Designing an antibody Fv against the toxin RelE

How does an antibody grip a surface where greasy side chains lie among charged ones? This largely helical site on the addiction module toxin RelE, from Atopobiaceae, mixes methionine, leucine, valine and isoleucine with acidic residues and arginines. A binder has to cover nonpolar surface while leaving the polar groups either a partner or access to water.

Target: MTRQELFLELIDALSNIPGLTIEPIVFVEEARALDEAYPALEDLTPVVVAIIRAMKDLAAGRVSSSSLSLKLEGARSYHFQKNRSQGEKAELRIVYRILDNGALYILAFGNRWRPEAIYRRAAKHM

Starting design: VH: DVQLQESGPSLVKPSQTLSLTCSVTGDSLTDNNNSWIRKFPGNRLEYMGYVTFLGKIYYNPSLKSRISITRDTSKNQYYLDLNSVTTEDTATYYCANSNDRYWGQGTLVTVSA VL: DIVLTQSPATLSVTPGNSVSLSCRASQSVGKDLHWYQQKSHESPRLLIKAASLSASGIPSRFSGSGSGTDFTLSINSVETEDFGMYFCQQSFSLPLTFGGGTKLEIK

Computed backbone of the complex, before any changes:
Amino acid sequence: MTRQELFLELIDALSNIPGLTIEPIVFVEEARALDEAYPALEDLTPVVVAIIRAMKDLAAGRVSSSSLSLKLEGARSYHFQKNRSQGEKAELRIVYRILDNGALYILAFGNRWRPEAIYRRAAKHM
Amino acid sequence: DVQLQESGPSLVKPSQTLSLTCSVTGDSLTDNNNSWIRKFPGNRLEYMGYVTFLGKIYYNPSLKSRISITRDTSKNQYYLDLNSVTTEDTATYYCANSNDRYWGQGTLVTVSA
Amino acid sequence: DIVLTQSPATLSVTPGNSVSLSCRASQSVGKDLHWYQQKSHESPRLLIKAASLSASGIPSRFSGSGSGTDFTLSINSVETEDFGMYFCQQSFSLPLTFGGGTKLEIK
């Protein structure tokens, strides 16, 4: 699989999740952030798989999230990991707000820290 | 500990279909890309194709309509069919996953009358 | 198709010496270039991923460098267990392709 194919798989999977809204510019910027955070395709692929599963769980209301404050007031953060091991830190995030129609508006997704702190990326898309 | 095991016939006659199975343990097919790669006599490697974690399939154009890759996620197995084989399809066949991190032991398939 | 040209085809070395193996791509593959080792009667083993990142469990004497079209695998102080075939492989563009290999043998 190529990196291009992996990101095409990601956009295809996310576009088929009902109740989830991602602006094209947000997707491009967050995909670039993933590409920088995980230079090896072997490392990137499990992260993309985990993001897709997390987006599905979030959109279906199967998981709960933390509320955010300050510059991100009104947004929420879902914390997860690439492997559902109890010993693994939850280093992945989906940052979103809920629209008036109940749909999720995605502000950022990916690694908490790399290449830039995810909450700084999310604040740019508020 | 991810393990892959190829199985199938070691001898196939020209014009027949070569059919192989890859059995995967220690990981799920839906978490990975699952590939078929072959090594010809003389150490030339060819990437035959793969099935993605979403179930999409890619075939090497050199194999065009002769190749079919399928999977059964309930058995955690994926399959290779290569139609209309010739002696030039004699090779060691490998299955691999996790972007070719983990490989099976390989199986030699000889195409001979 | 992206052609990967490996040189030399055969490299003879005395154990304890260091060597470099070359892989040249016919067009840029960025850093999507990987190195595999294959010993006689074994499956390929991933050594280096993404041009320069060591795979898990690989001895530190193996290192990779390069980007774009020119890539190098370096083996510092070759050990007797290192003899065998070495292949580069690109994952930048379809179809995915391998180099022709370099055979590392005892001098």

All structures and outcomes here are computed rather than measured, so read every effect on binding as a prediction. H: and L: mark the binder's heavy and light chains, and residues without a prefix belong to the target. Numbering is sequential along each chain, not by an antibody scheme. Each round mutates the running best, initially the starting design, and is compared with it.

Round 1. What does H:Y50M/L:A50T do? H:Y50 in CDR-H2 lies against M1 and E5 and hydrogen-bonds to E5, while L:A50 in CDR-L2 rests on A40. Result: The pair ranks far lower and is dropped. The model cannot place the binder reliably, so there are no new contacts to read. Losing the tyrosine's ring and hydroxyl, crowding A40 with a branched side chain, or both could be responsible.

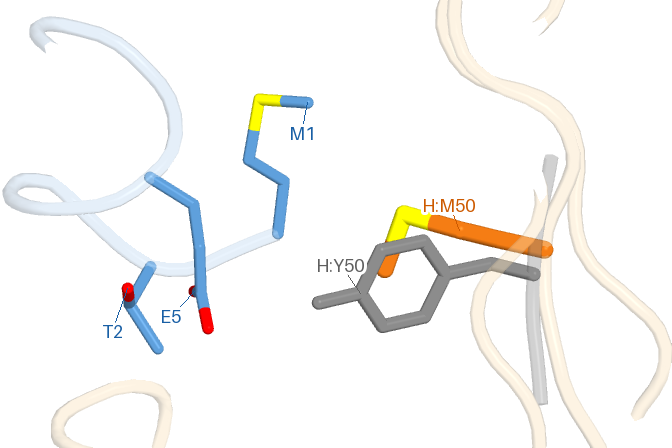
H:Y50M with target M1, T2 and E5; close-ups show the old side chain in gray, the new one in orange and target residues in blue. Each close-up shows one of several predicted models, with close polar atoms joined by dashes; the text goes by what most predictions agree on, which may be fewer bonds.

Round 2. How does H:T52S fare? This CDR-H2 threonine touches M1 and E9 and hydrogen-bonds to E9. Result: The mutation is predicted to be neutral, and threonine stays. Serine keeps the hydrogen bond but gives up the packing. Elsewhere, H:Y58 reaches E5 and E9, L:D32 forms a salt bridge with R3, and L:L94 leaves T2. The methyl group seems dispensable, though these shifts may offset its loss.

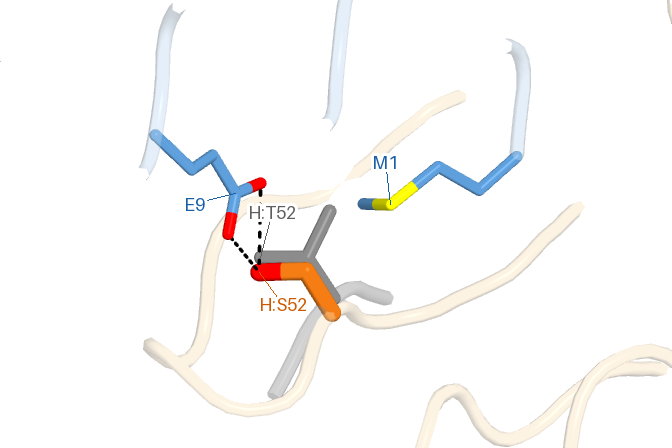
H:T52S with target M1 and E9.

Round 3. What follows from H:F53N? The CDR-H2 phenylalanine sits against a mostly nonpolar patch formed by M1, L6, T45, V49 and I52. Result: This is expected to hurt greatly, and the running best stands. Asparagine retains contact only with V49. A small polar amide is probably a poor substitute for a ring that shields this patch from water.

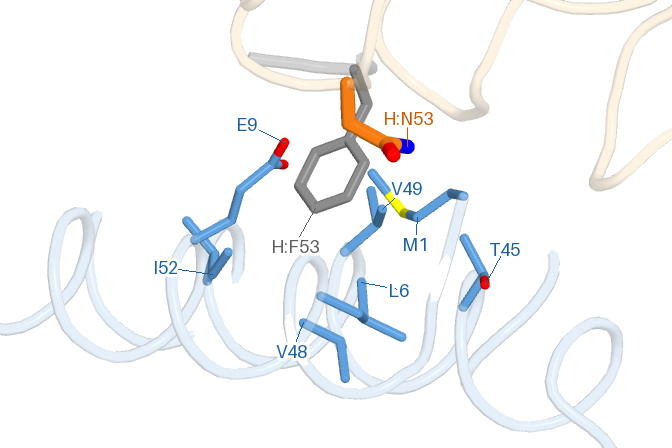
H:F53N with target M1, L6, T45, V49 and I52 among the residues drawn.

Round 4. And H:F53W, which replaces the same ring on the same patch with a larger one? Result: It ranks lower, so phenylalanine remains. Tryptophan touches V48, V49 and I52 but loses M1, L6 and T45. Taken with round 3, this suggests that the patch rewards a particular shape as well as nonpolar character.

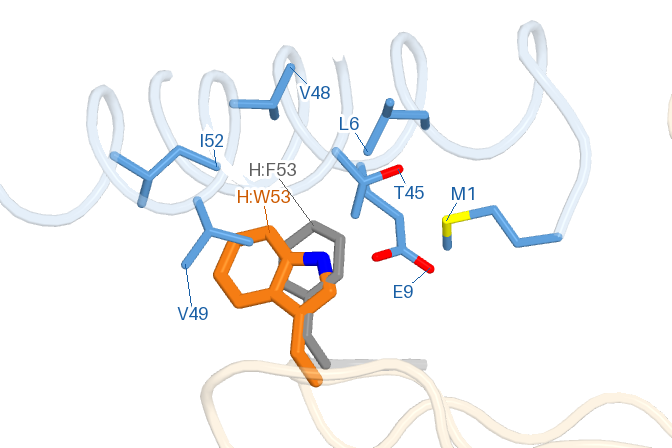
H:F53W with target residues including M1, L6, T45, V48, V49 and I52.

Round 5. What is the effect of H:N99Q? In CDR-H3, the asparagine leans on L41 and hydrogen-bonds to its backbone and to T45. Result: The mutation is predicted to be beneficial and joins the running best. Glutamine keeps the T45 bond, packs against L41 and E42, and bonds to the backbone of M1 in place of that of L41. L:D32 also gains a salt bridge with R3. The extra methylene probably lets the amide span the gap between M1 and T45.

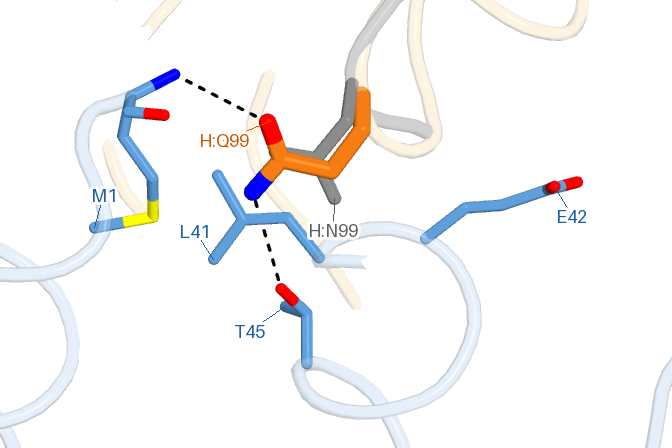
H:N99Q with target M1, L41, E42 and T45.

Round 6. What happens with H:D31H? This CDR-H1 aspartate forms a salt bridge with R53. Result: The design ranks about level and is not kept. Histidine lies against R53 without the salt bridge, and H:T30 loses its hydrogen bonds to R53, while H:L54 meets A13 and H:K56 meets E9. Either the charge pair contributes little or the new packing makes up for it.

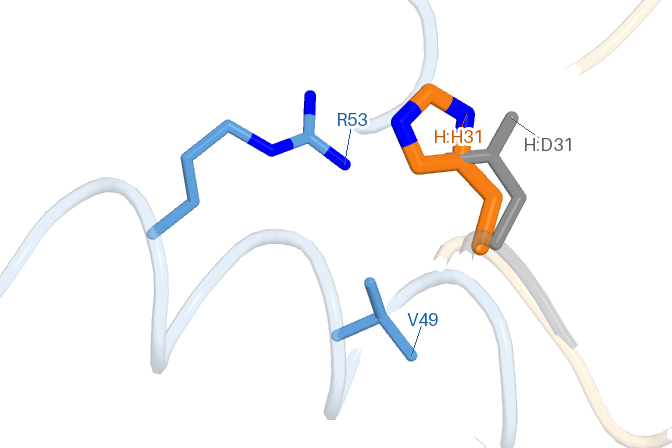
H:D31H with target V49 and R53.

Round 7. Where does L:S91D lead? The CDR-L3 serine only grazes M1, T2, R3 and L41. Result: The predicted effect is neutral, and serine stays. Aspartate is just as peripheral, forming no salt bridge with R3. H:L54 and H:K56 gain packing, while the hydrogen bonds from H:T30 to R53 and from H:Q99 to T45 disappear. A nearby opposite charge seems to offer little unless the groups actually meet.

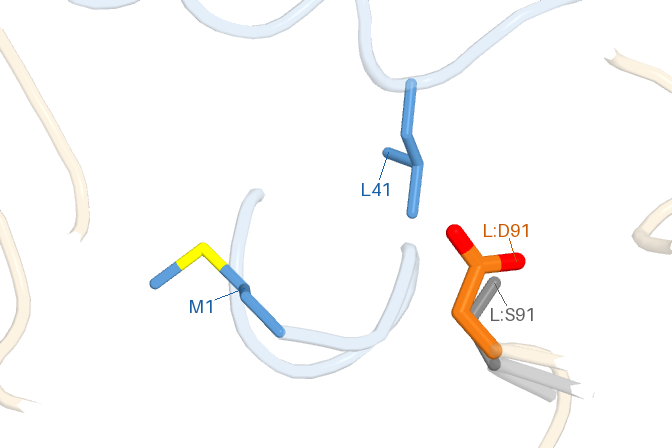
L:S91D with target M1 and L41.

Round 8. What about L:S93N, at another CDR-L3 serine, which brushes T2? Result: It is expected neither to help nor to hurt, and is set aside. Asparagine makes the same glancing contact, so the position probably lies too near the edge of the interface for this polar swap to matter.

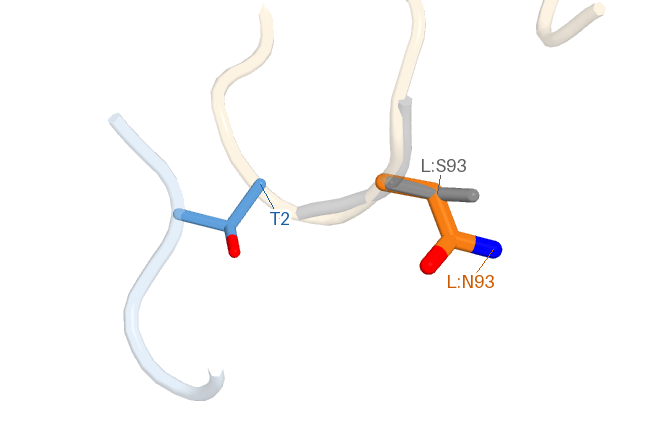
L:S93N with target T2.

Round 9. How does H:K56R/L:S91D compare? H:K56 in CDR-H2 forms a salt bridge with D12, and L:S91 sits at the fringe of M1, T2, R3 and L41. Result: The pair ranks about the same, leaving the running best unchanged. Arginine packs against and forms salt bridges with E9 and D12, and H:L54 reaches A13, while L:D91 stays marginal. The hydrogen bonds lost in round 7 are lost again, which may cancel any gain from the added charge pairing.

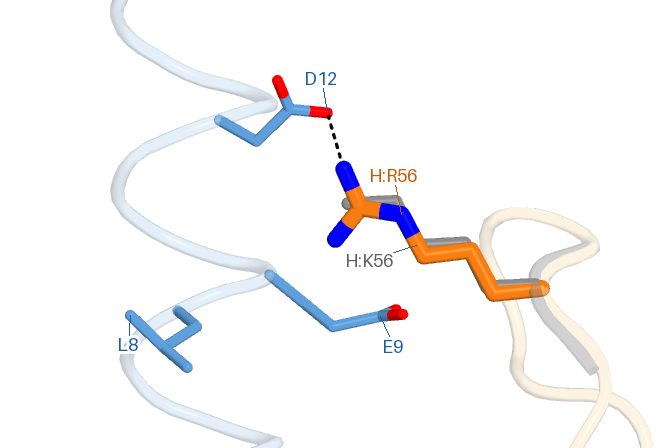
H:K56R with target L8, E9 and D12.

Round 10. What does L:A50Y do at the alanine that rests on A40? Result: It is predicted to be strongly deleterious and is discarded. No dependable arrangement of the complex emerges. The likeliest reading is that a large side chain has no room here, which also fits round 1, although the threonine there is not tested alone.

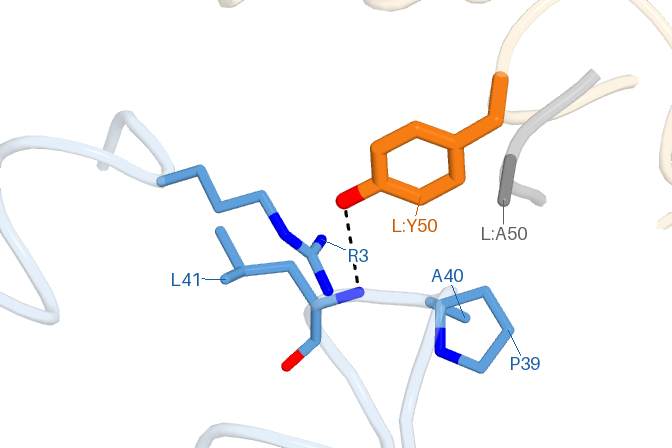
L:A50Y with target R3, P39, A40 and L41.

Round 11. What comes of H:T30A/H:T52S? H:T30 in CDR-H1 hydrogen-bonds to R53 through its side chain and backbone, and H:T52 touches M1 and bonds to E9. Result: Together they are predicted to be neutral, and neither is retained. Alanine has no lasting contact with the target. Serine keeps the E9 bond, H:Y58 and H:K56 also engage E9, and H:L54 meets A13. The bonds from H:T30 to R53 appear replaceable.

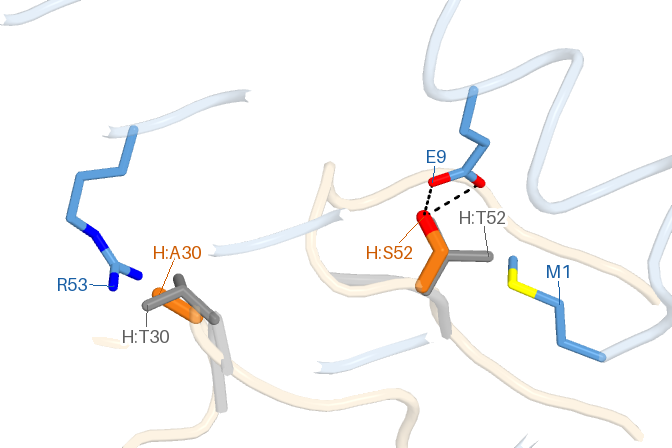
H:T30A/H:T52S with target M1, E9 and R53.

Round 12. How does H:T52F/H:R101Y fare? H:T52 lies against M1 and bonds to E9, while H:R101 in CDR-H3 rests on E42 and forms a salt bridge with it. Result: The design ranks far lower and is dropped. Its placement on the target is too uncertain to assign contacts. A bulky ring at H:52 may clash, and tyrosine at H:101 removes the charge that suits E42, but the effects cannot be separated.

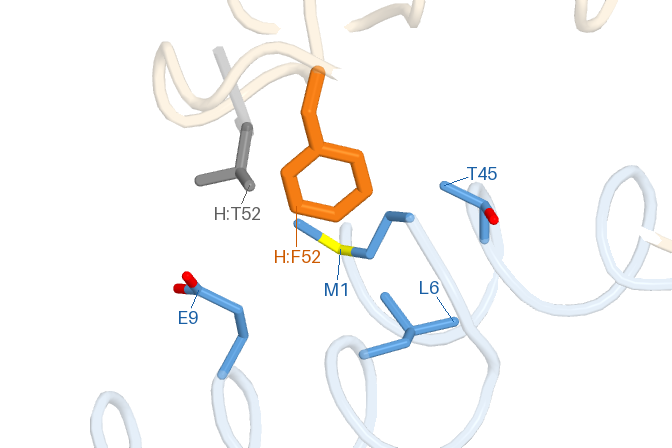
H:T52F with target M1, L6, E9 and T45.

Round 13. What happens with H:D31A/L:L94H? H:D31 pairs with R53, and L:L94 in CDR-L3 lies against T2 and E5. Result: The ranking is essentially unchanged, and the running best stands. Alanine only skims V49 and R53. Histidine keeps the T2 contact and hydrogen-bonds to E5, and H:L54 reaches A13. As in round 6, the salt bridge to R53 looks optional, though compensation is possible.

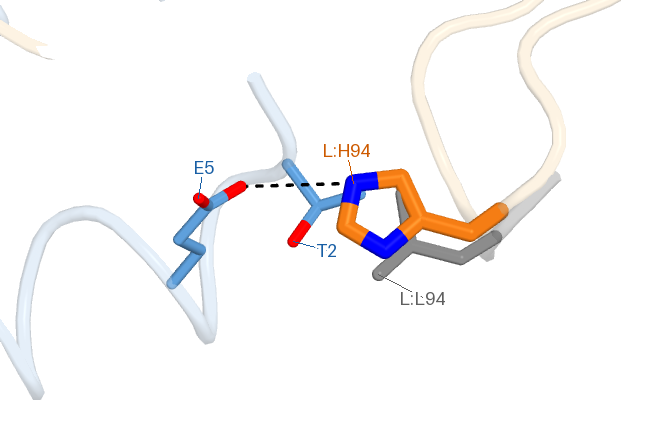
L:L94H with target T2 and E5.

Round 14. What is the effect of H:N33R? In the running best, this CDR-H1 asparagine makes only faint contact with M1. Result: The mutation is expected to hurt badly and is not kept. Arginine does pack against M1, and H:K56 against E9, while H:T30 loses its backbone bond to R53. These contacts do not explain so large a drop. One possibility is the cost of confining a long, charged side chain beside methionine.

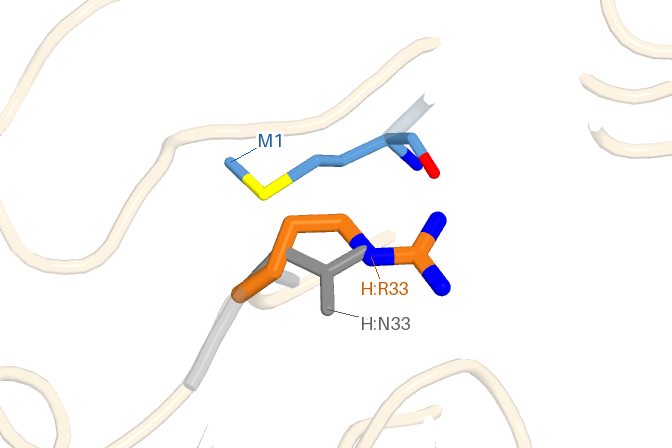
H:N33R with target M1.

Round 15. And H:N33Q/L:S56K? H:N33 grazes M1, and L:S56 in CDR-L2 has no persistent target contact. Result: This pair ranks lower and is set aside. Lysine also makes no steady contact. Glutamine packs against M1 and bonds to its backbone, while H:Q99 loses its own bond there and H:L54 gains A13. The glutamines may compete for the same partner, though an effect of the lysine cannot be excluded.

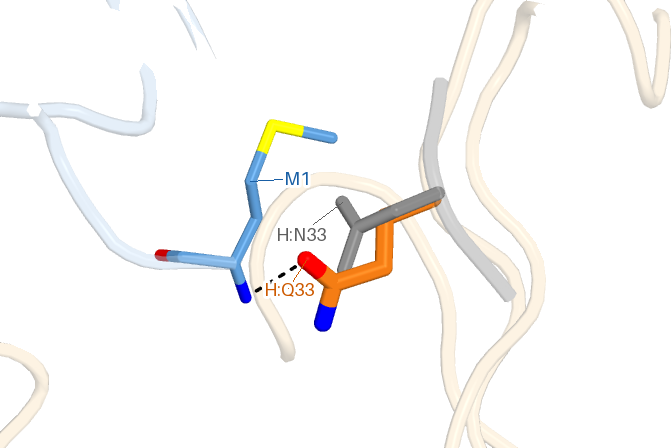
H:N33Q with target M1.

Round 16. What does H:Y50F/L:K49Y do? H:Y50 touches M1 and E5 and bonds to E5. The framework residue L:K49 lies against A40 and E42 and forms salt bridges with E42 and D43. Result: The combination is predicted to be deleterious and is discarded. Phenylalanine keeps M1 but loses E5, and tyrosine keeps the lysine's packing without its salt bridges. Among other shifts, H:K56 pairs with E9, H:T30 releases R53 and H:F53 leaves T45. Removing partners from acidic residues is a plausible cause, but neither mutation is isolated.

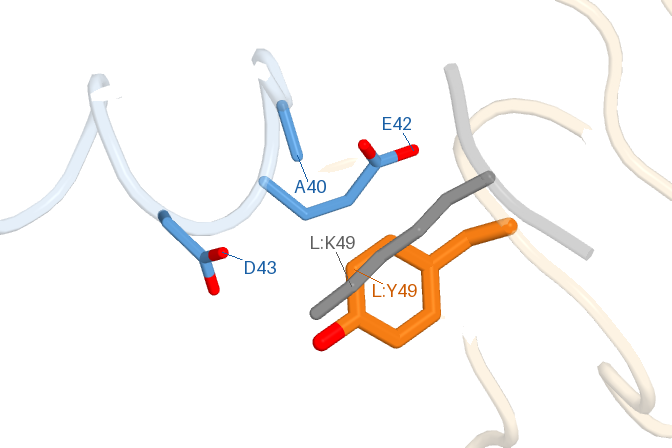
L:K49Y with target A40, E42 and D43.

Round 17. How does H:N33V/L:D32E compare? H:N33 brushes M1, and L:D32 in CDR-L1 forms a salt bridge with R3. Result: The pair ranks higher and becomes the running best. Valine packs against M1, and glutamate keeps the R3 salt bridge. H:D31, H:L54 and H:K56 gain packing on V49, A13 and E9 respectively, while H:T30 loses its bonds to R53 and H:F53 leaves M1. A compact nonpolar neighbor may suit methionine better than the polar ones tried, but glutamate's longer reach could also contribute.

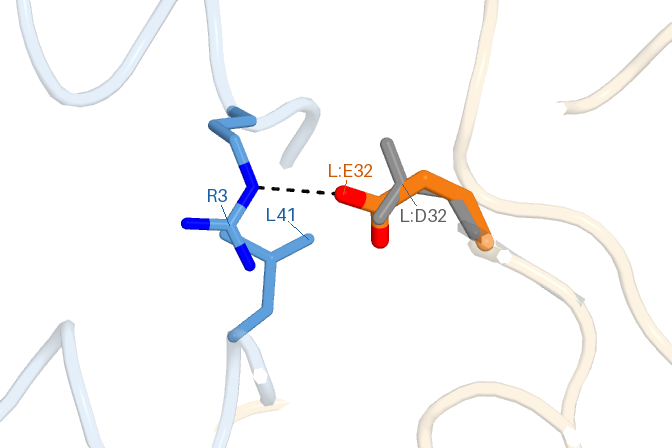
L:D32E with target R3 and L41.

The best design overall carries H:N33V/H:N99Q/L:D32E. It ranks higher than the starting design, and its interface is modeled with confidence.

Final design: VH: DVQLQESGPSLVKPSQTLSLTCSVTGDSLTDNVNSWIRKFPGNRLEYMGYVTFLGKIYYNPSLKSRISITRDTSKNQYYLDLNSVTTEDTATYYCANSQDRYWGQGTLVTVSA VL: DIVLTQSPATLSVTPGNSVSLSCRASQSVGKELHWYQQKSHESPRLLIKAASLSASGIPSRFSGSGSGTDFTLSINSVETEDFGMYFCQQSFSLPLTFGGGTKLEIK

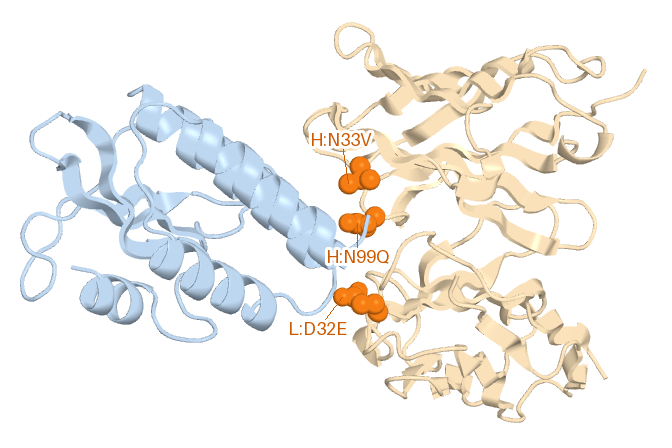
The final complex, with the target in pale blue, the binder in pale orange and side chains that differ from the start as orange spheres.

What does this target want from a binder? The predictions favor a closely fitted nonpolar center. Phenylalanine at H:53 covers L6, V49 and I52 and is preferred to both asparagine and tryptophan. H:V33, H:Y50 and H:T52 surround M1, with the tyrosine and threonine also offering hydroxyls to E5 and E9. Glutamine at H:99, linking the M1 backbone to T45, is the only predicted gain traced to a single mutation. H:V33 and L:E32 are supported as a pair.

Around that center, the favored design matches charges: L:K49 with E42 and D43, H:R101 with E42, H:K56 with D12, and L:E32 with R3. The case for keeping L:K49, H:R101 and H:Y50 rests on paired mutations. The swaps tried at H:30, H:31, L:91, L:93 and L:94 make little predicted difference, as do serine at H:52 and arginine at H:56, so an added contact alone is no sign of improvement.

The predictions argue most directly against bulk at L:50, arginine at H:33, and a small polar or oversized side chain at H:53. With less certainty, they also disfavor glutamine at H:33, a ring at H:52, and stripping E5, E42 and D43 of their polar partners.